Biochemist: The target is a DUF4878 domain-containing protein from Bacteroidota: MKLLTILMSFLVLGFYSCSSPAKSYLPAENGLDAGREFIDACLKGDFAKASFYMIAEEKNKALLLRVEANYREKDKEGRQELRLASINIKEVAEPNDSTVIIFHSTSLDTTTQQTFILKKGNLWQVDFKQTNQ

The starting nanobody, numbered sequentially rather than by an antibody scheme, is: QVQLVESGGGLVQAGGSLRLSCAASGSISGIKDMGWYRQAPGKQRELVAAIEISGKTDYADSVKGRFTISRDNAKNTVYLQMNSLKPGDTAVYYCNLEEDEDGSFEEYWGQGTQVTVSS

Structural biologist: The structures and binding effects here are model predictions, so experiments might show something different.

Biochemist: If the binder's aspartate 100 changes to glutamate, does binding get stronger?

Structural biologist: Yes, it is predicted to strengthen. This CDR3 residue keeps its salt bridge to target Arg72, though it now lies near the like-charged Glu68. Binder Lys32 gains contact with target Arg79, and binder Phe105 with target Phe47. The longer side chain may let the loop settle better. This becomes the baseline.

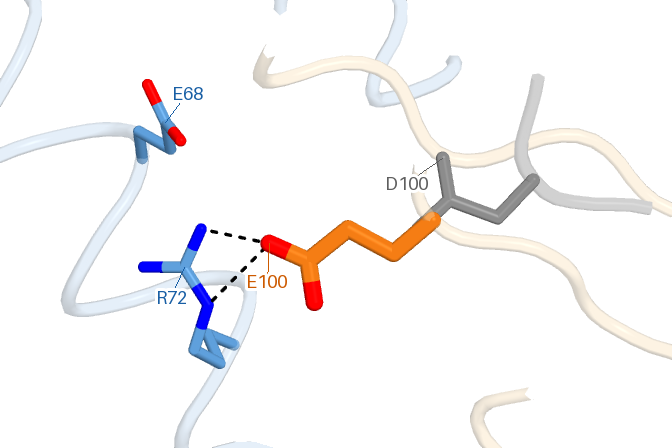
Aspartate 100 to glutamate near target Glu68 and Arg72, with the old side chain gray, the new one orange and target residues blue. Here and below, any dashes link polar atoms that lie close in one sampled model; a bond that most other predictions lack is treated as absent in the text.

Biochemist: Is a variant with serine 27 to glycine, asparagine 96 to arginine and glycine 103 to proline stronger or weaker than the baseline?

Structural biologist: Much weaker in the prediction, with no reliable placement on the target. In the baseline binder, Ser27 makes no lasting contact, Gly103 only grazes the target, and Asn96 hydrogen-bonds to target Lys76. Arginine could repel that lysine and proline could distort CDR3, but their effects can't be separated.

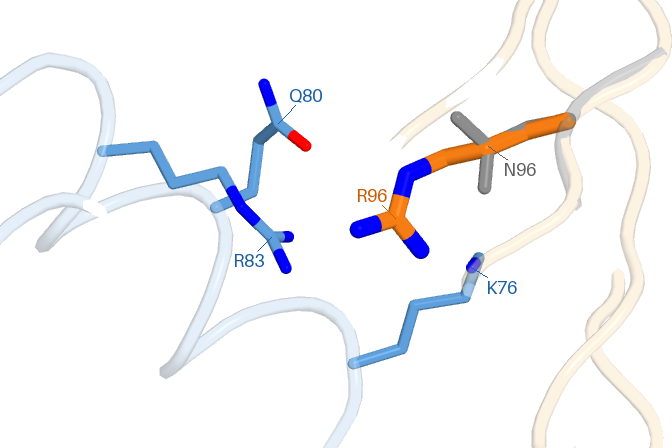
Asparagine 96 to arginine, overlaid on the baseline pose, with target Lys76, Gln80 and Arg83.

Biochemist: Would you expect lysine 32 to methionine, glutamate 100 to glutamine and serine 104 to tyrosine to loosen the binder's hold?

Structural biologist: Yes, the modelled hold loosens greatly, and the new contacts are uncertain. Methionine removes a positive charge beside target Arg79, but neutral glutamine can't keep the salt bridge to Arg72. Tyrosine may also fit poorly where binder Ser104 hydrogen-bonds to target Asp46 and the backbone of Phe47 and Ala48.

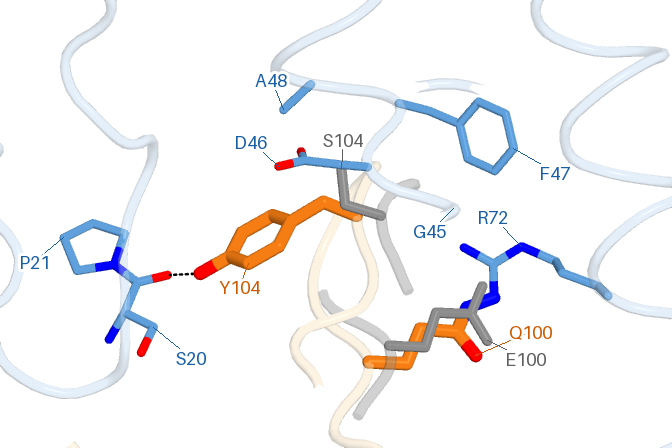
Serine 104 to tyrosine and glutamate 100 to glutamine, with target Asp46, Phe47, Ala48 and Arg72.

Biochemist: Relative to the baseline, should glycine 103 to isoleucine with phenylalanine 105 to tryptophan raise or lower binding?

Structural biologist: Lower it sharply, by prediction, leaving no convincing bound arrangement. Binder Phe105 nestles against target Gly45, Phe47, Tyr71 and Arg72, with a backbone hydrogen bond to Gly45. Tryptophan may be too large there, although branched isoleucine could also strain the loop.

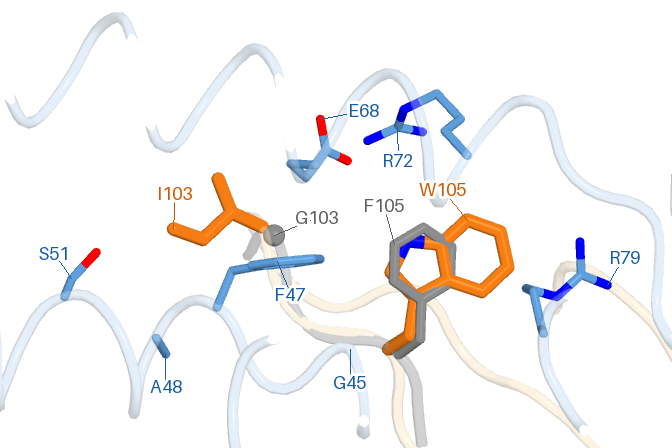
Phenylalanine 105 to tryptophan and glycine 103 to isoleucine, with target Gly45, Phe47, Glu68 and Arg72.

Biochemist: If the binder carries aspartate 33 to glutamate and glycine 103 to glutamine, does binding strengthen?

Structural biologist: No, it is predicted to weaken instead. Asp33 in CDR1 forms salt bridges with both target Lys76 and Arg79, while glutamate keeps only the one to Arg79. Binder Gln103 rests against target Glu68, but binder Lys32 loses its packing against Arg79. The shorter acid seems better placed to pair with both charges.

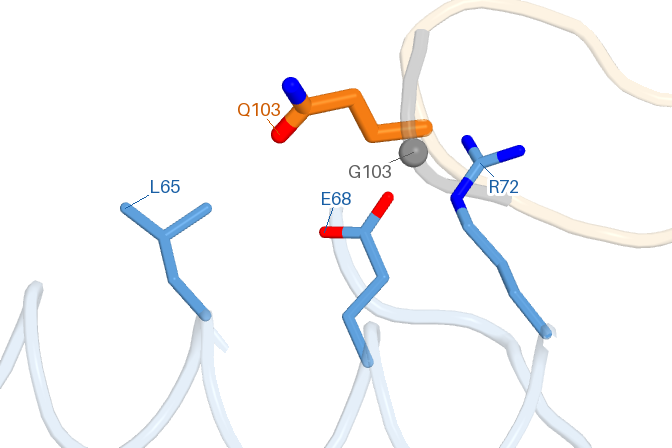
Glycine 103 to glutamine, with target Leu65, Glu68 and Arg72.

Biochemist: Do glutamate 99 to glutamine, glycine 103 to tryptophan and glutamate 107 to aspartate make a stronger or weaker binder?

Structural biologist: Stronger, as modelled. Where glycine offers almost nothing, Trp103 lies across target Phe47, Ala48, Ser51, Leu64, Leu65 and Glu68. It hydrogen-bonds to Glu68 and, backbone to backbone, to Phe47 and Ala48. Binder position 99 stays out of contact. Binder Asp107 still touches target Arg83, but trades that salt bridge for a hydrogen bond to Gln80.

Covering a largely nonpolar patch with a broad ring plausibly drives the gain, though this step doesn't isolate it. All three replacements enter the baseline.

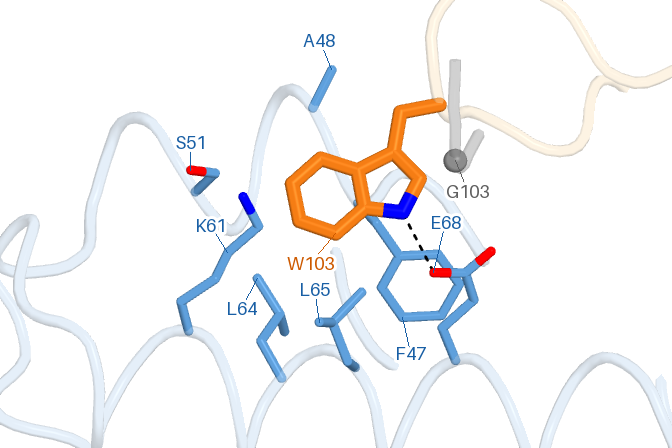
Glycine 103 to tryptophan, with target Phe47, Ala48, Ser51, Leu64, Leu65 and Glu68.

Biochemist: Would you expect aspartate 33 to glutamine to loosen the hold?

Structural biologist: Yes, the predicted loss is large. Glutamine still touches target Lys76, but the salt bridges to Lys76 and Arg79 vanish. Binder Leu47, Ala50 and Trp103 also lose contact with target Glu77, Lys76 and Ala48, respectively. This lone replacement suggests that the aspartate helps seat the wider interface.

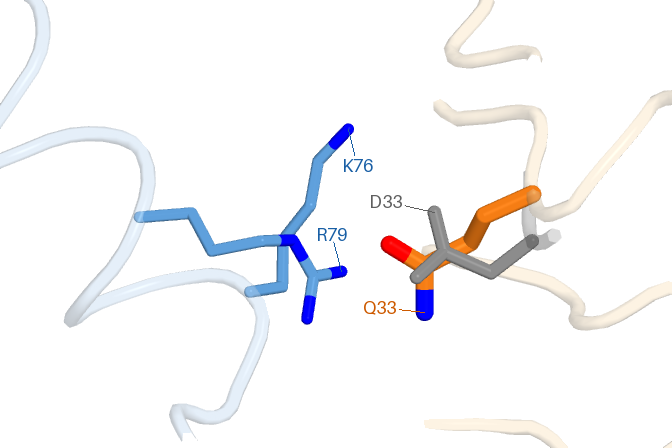
Aspartate 33 to glutamine, with target Lys76 and Arg79.

Biochemist: Should aspartate 102 to proline, serine 104 to tyrosine and phenylalanine 105 to isoleucine raise or lower binding?

Structural biologist: Lower it greatly, according to the prediction, which settles on no dependable pose. Binder Asp102 only brushes target Ala48, but proline could constrain the loop. Tyrosine may crowd target Asp46, the serine's hydrogen-bond partner, and isoleucine lacks the flat ring that lies against target Phe47 and Tyr71.

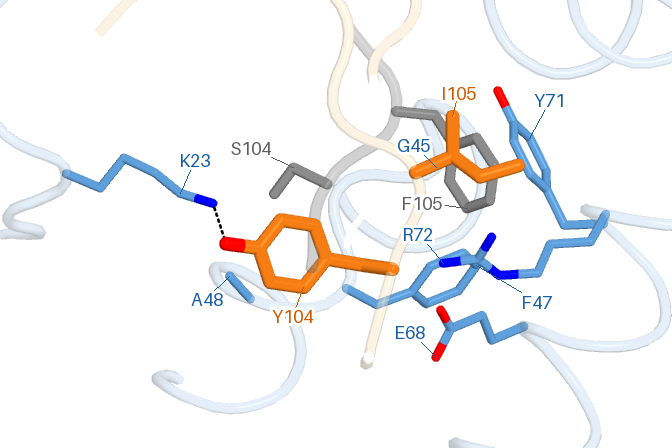
Phenylalanine 105 to isoleucine and serine 104 to tyrosine, with target Gly45, Phe47, Tyr71 and Arg72.

Biochemist: With lysine 32 to isoleucine and serine 104 to alanine, does binding get stronger?

Structural biologist: Yes, computed binding strengthens. Ile32 in CDR1 hardly reaches target Arg79, but it removes a positive charge beside it. Binder Ala104 stays against target Asp46 without the serine's hydrogen bond, and binder Asp107 loses its bond to target Gln80. Relief of repulsion may outweigh those losses, though either replacement could be responsible. Both join the baseline.

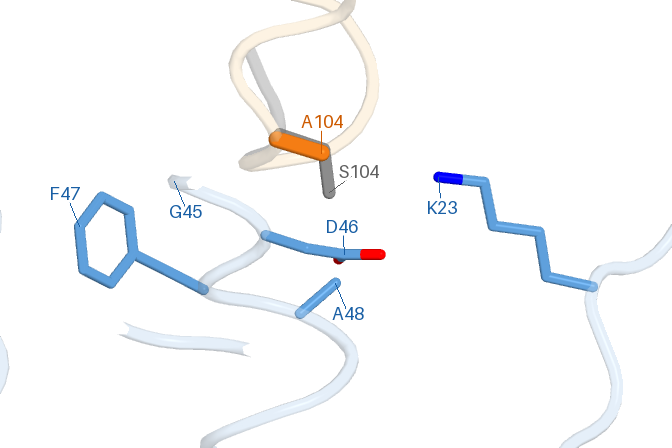
Serine 104 to alanine, with target Gly45, Asp46, Phe47 and Ala48.

Biochemist: Is a variant with serine 29 to glutamate, glutamate 101 to arginine and glutamate 106 to proline stronger or weaker?

Structural biologist: Neither; it is predicted to be about on par, so the baseline stays. Binder positions 29 and 101 have no stable partner before or after. Pro106 gives up the salt bridge to target Lys23 and just skims Arg83, while binder Phe105 loses its packing against target Gly45. The contacts don't explain why this costs so little.

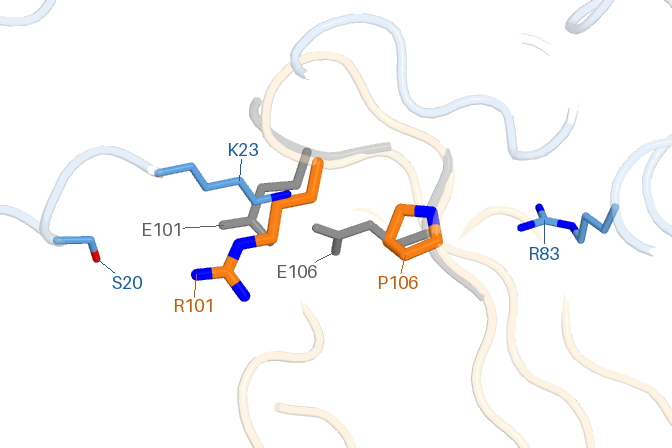
Glutamate 106 to proline and glutamate 101 to arginine, with target Ser20, Lys23 and Arg83.

Biochemist: Would alanine 104 to tryptophan, phenylalanine 105 to isoleucine and aspartate 107 to serine loosen the hold?

Structural biologist: Yes, severely in the model, and the binder can't be placed with confidence. Tryptophan may be too bulky beside target Asp46, isoleucine removes the aromatic ring, and serine may give up the contact with target Arg83. Any of these could contribute.

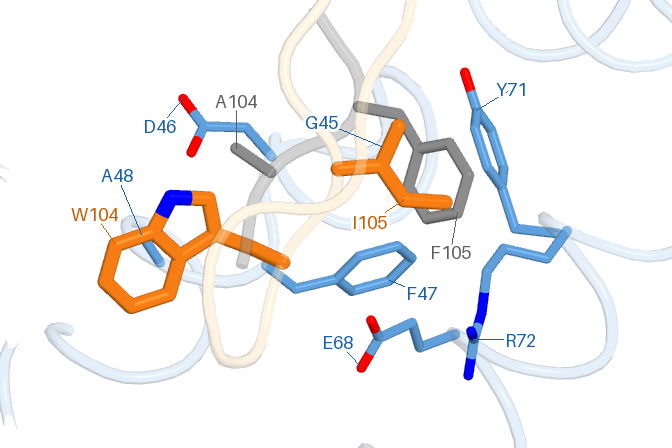
Phenylalanine 105 to isoleucine and alanine 104 to tryptophan, with target Asp46, Phe47, Tyr71 and Arg72.

Biochemist: Relative to the baseline, should isoleucine 32 to glutamine, phenylalanine 105 to aspartate and aspartate 107 to glutamate raise or lower binding?

Structural biologist: The prediction is much lower binding, in a different pose. Binder Asp105 abandons the phenylalanine's site and forms a salt bridge with target Arg83, while binder Gln32 and Glu107 find no lasting contact. A small charged group is probably a poor substitute for a ring against that aromatic surface.

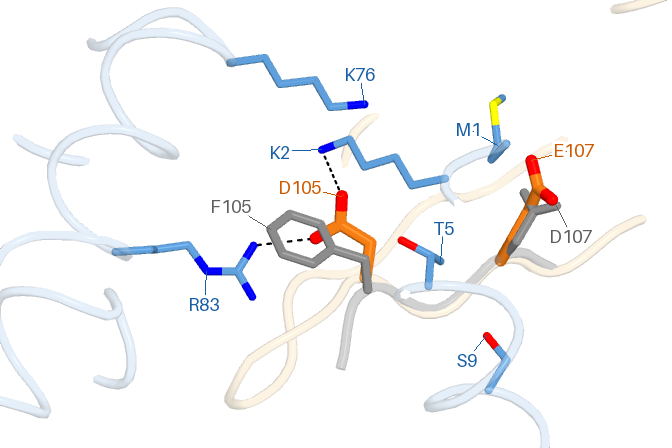
Phenylalanine 105 to aspartate and aspartate 107 to glutamate, with the old binder overlaid on the new pose near target Lys76 and Arg83.

Biochemist: If the binder carries isoleucine 28 to leucine and glutamate 52 to methionine, does binding strengthen?

Structural biologist: No, it is expected to weaken. These positions, in CDR1 and CDR2, don't consistently touch the target in either form, so direct contacts offer no explanation.

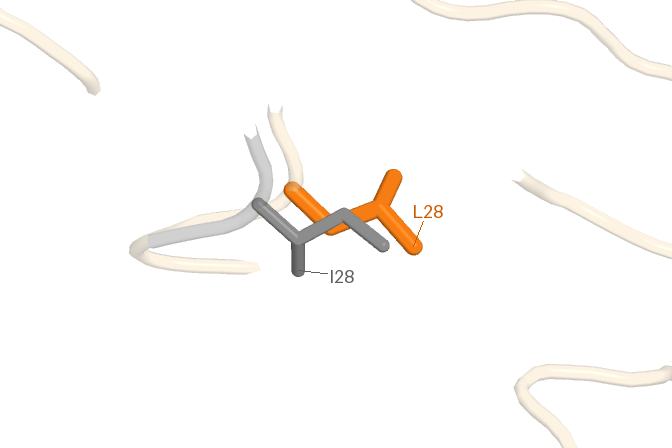
Isoleucine 28 to leucine, with no target residue near enough to draw.

Biochemist: Is the variant with only glutamate 106 to proline stronger or weaker than the baseline?

Structural biologist: Far weaker, as computed. The salt bridge to target Lys23 disappears, and proline makes no stable contact in return. That loss or a stiffer backbone may matter. Since the same replacement is tolerated alongside binder Glu29 and Arg101, those two may somehow compensate.

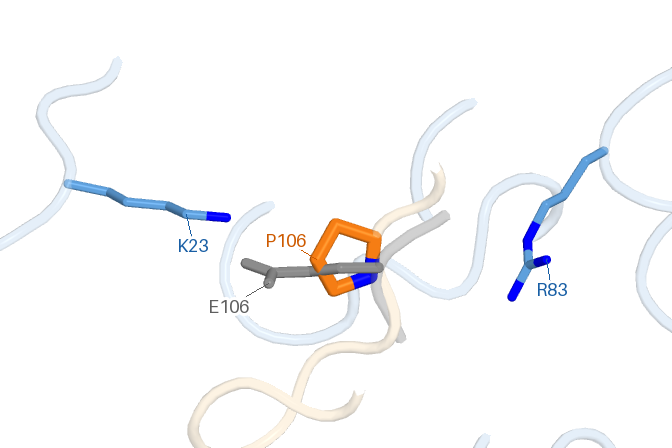
Glutamate 106 to proline, with target Lys23 and Arg83.

Biochemist: Would you expect isoleucine 28 to leucine together with glutamate 106 to proline to loosen the hold?

Structural biologist: Yes, the predicted hold loosens. Binder Leu28 stays clear of the target, and Pro106 exchanges the bridge to target Lys23 for a faint touch on Arg83. Binder Phe105 gains packing against target Glu68 and loses it against Gly45. The cost of proline seems to depend on the rest of the sequence.

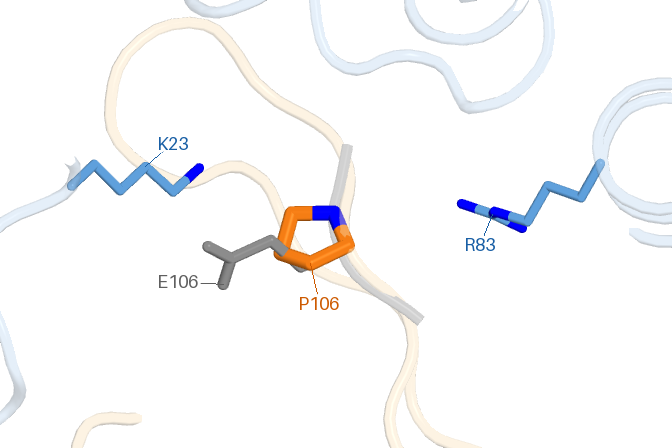
Glutamate 106 to proline in the Leu28 variant, with target Lys23 and Arg83.

Biochemist: Which design is best overall?

Structural biologist: The baseline from the ninth step, carrying Ile32, Gln99, Glu100, Trp103, Ala104 and Asp107. It is predicted to bind far better than the start, with a confidently modelled interface: QVQLVESGGGLVQAGGSLRLSCAASGSISGIIDMGWYRQAPGKQRELVAAIEISGKTDYADSVKGRFTISRDNAKNTVYLQMNSLKPGDTAVYYCNLEQEEDWAFEDYWGQGTQVTVSS

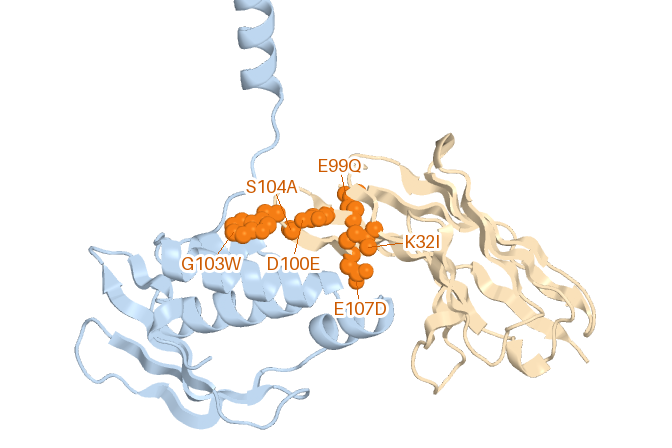
The final complex, with the target pale blue, the binder pale orange and side chains that differ from the start as orange spheres.

Biochemist: What does this target want from a binder?

Structural biologist: The predictions favor acids facing its basic residues. Binder Asp33 pairs with target Lys76 and Arg79, and binder Glu98, never varied, reaches both of those and Arg83. Binder Glu100 and Glu106 pair with target Arg72 and Lys23, respectively. The binder's Tyr37, Leu47, Ala50 and Asn96 surround target Lys76.

They also favor two aromatic residues in CDR3 with a small one between them: Trp103 over target Phe47, Leu64 and Leu65, Ala104 beside target Asp46, and Phe105 against target Gly45, Phe47, Tyr71 and Arg72.

The clearest things to avoid are neutralizing binder Asp33 and introducing proline alone at 106. Less certainly, since these come in combined steps, the predictions disfavor positive charge at binder positions 32 and 96, bulk at 104, and replacing Phe105.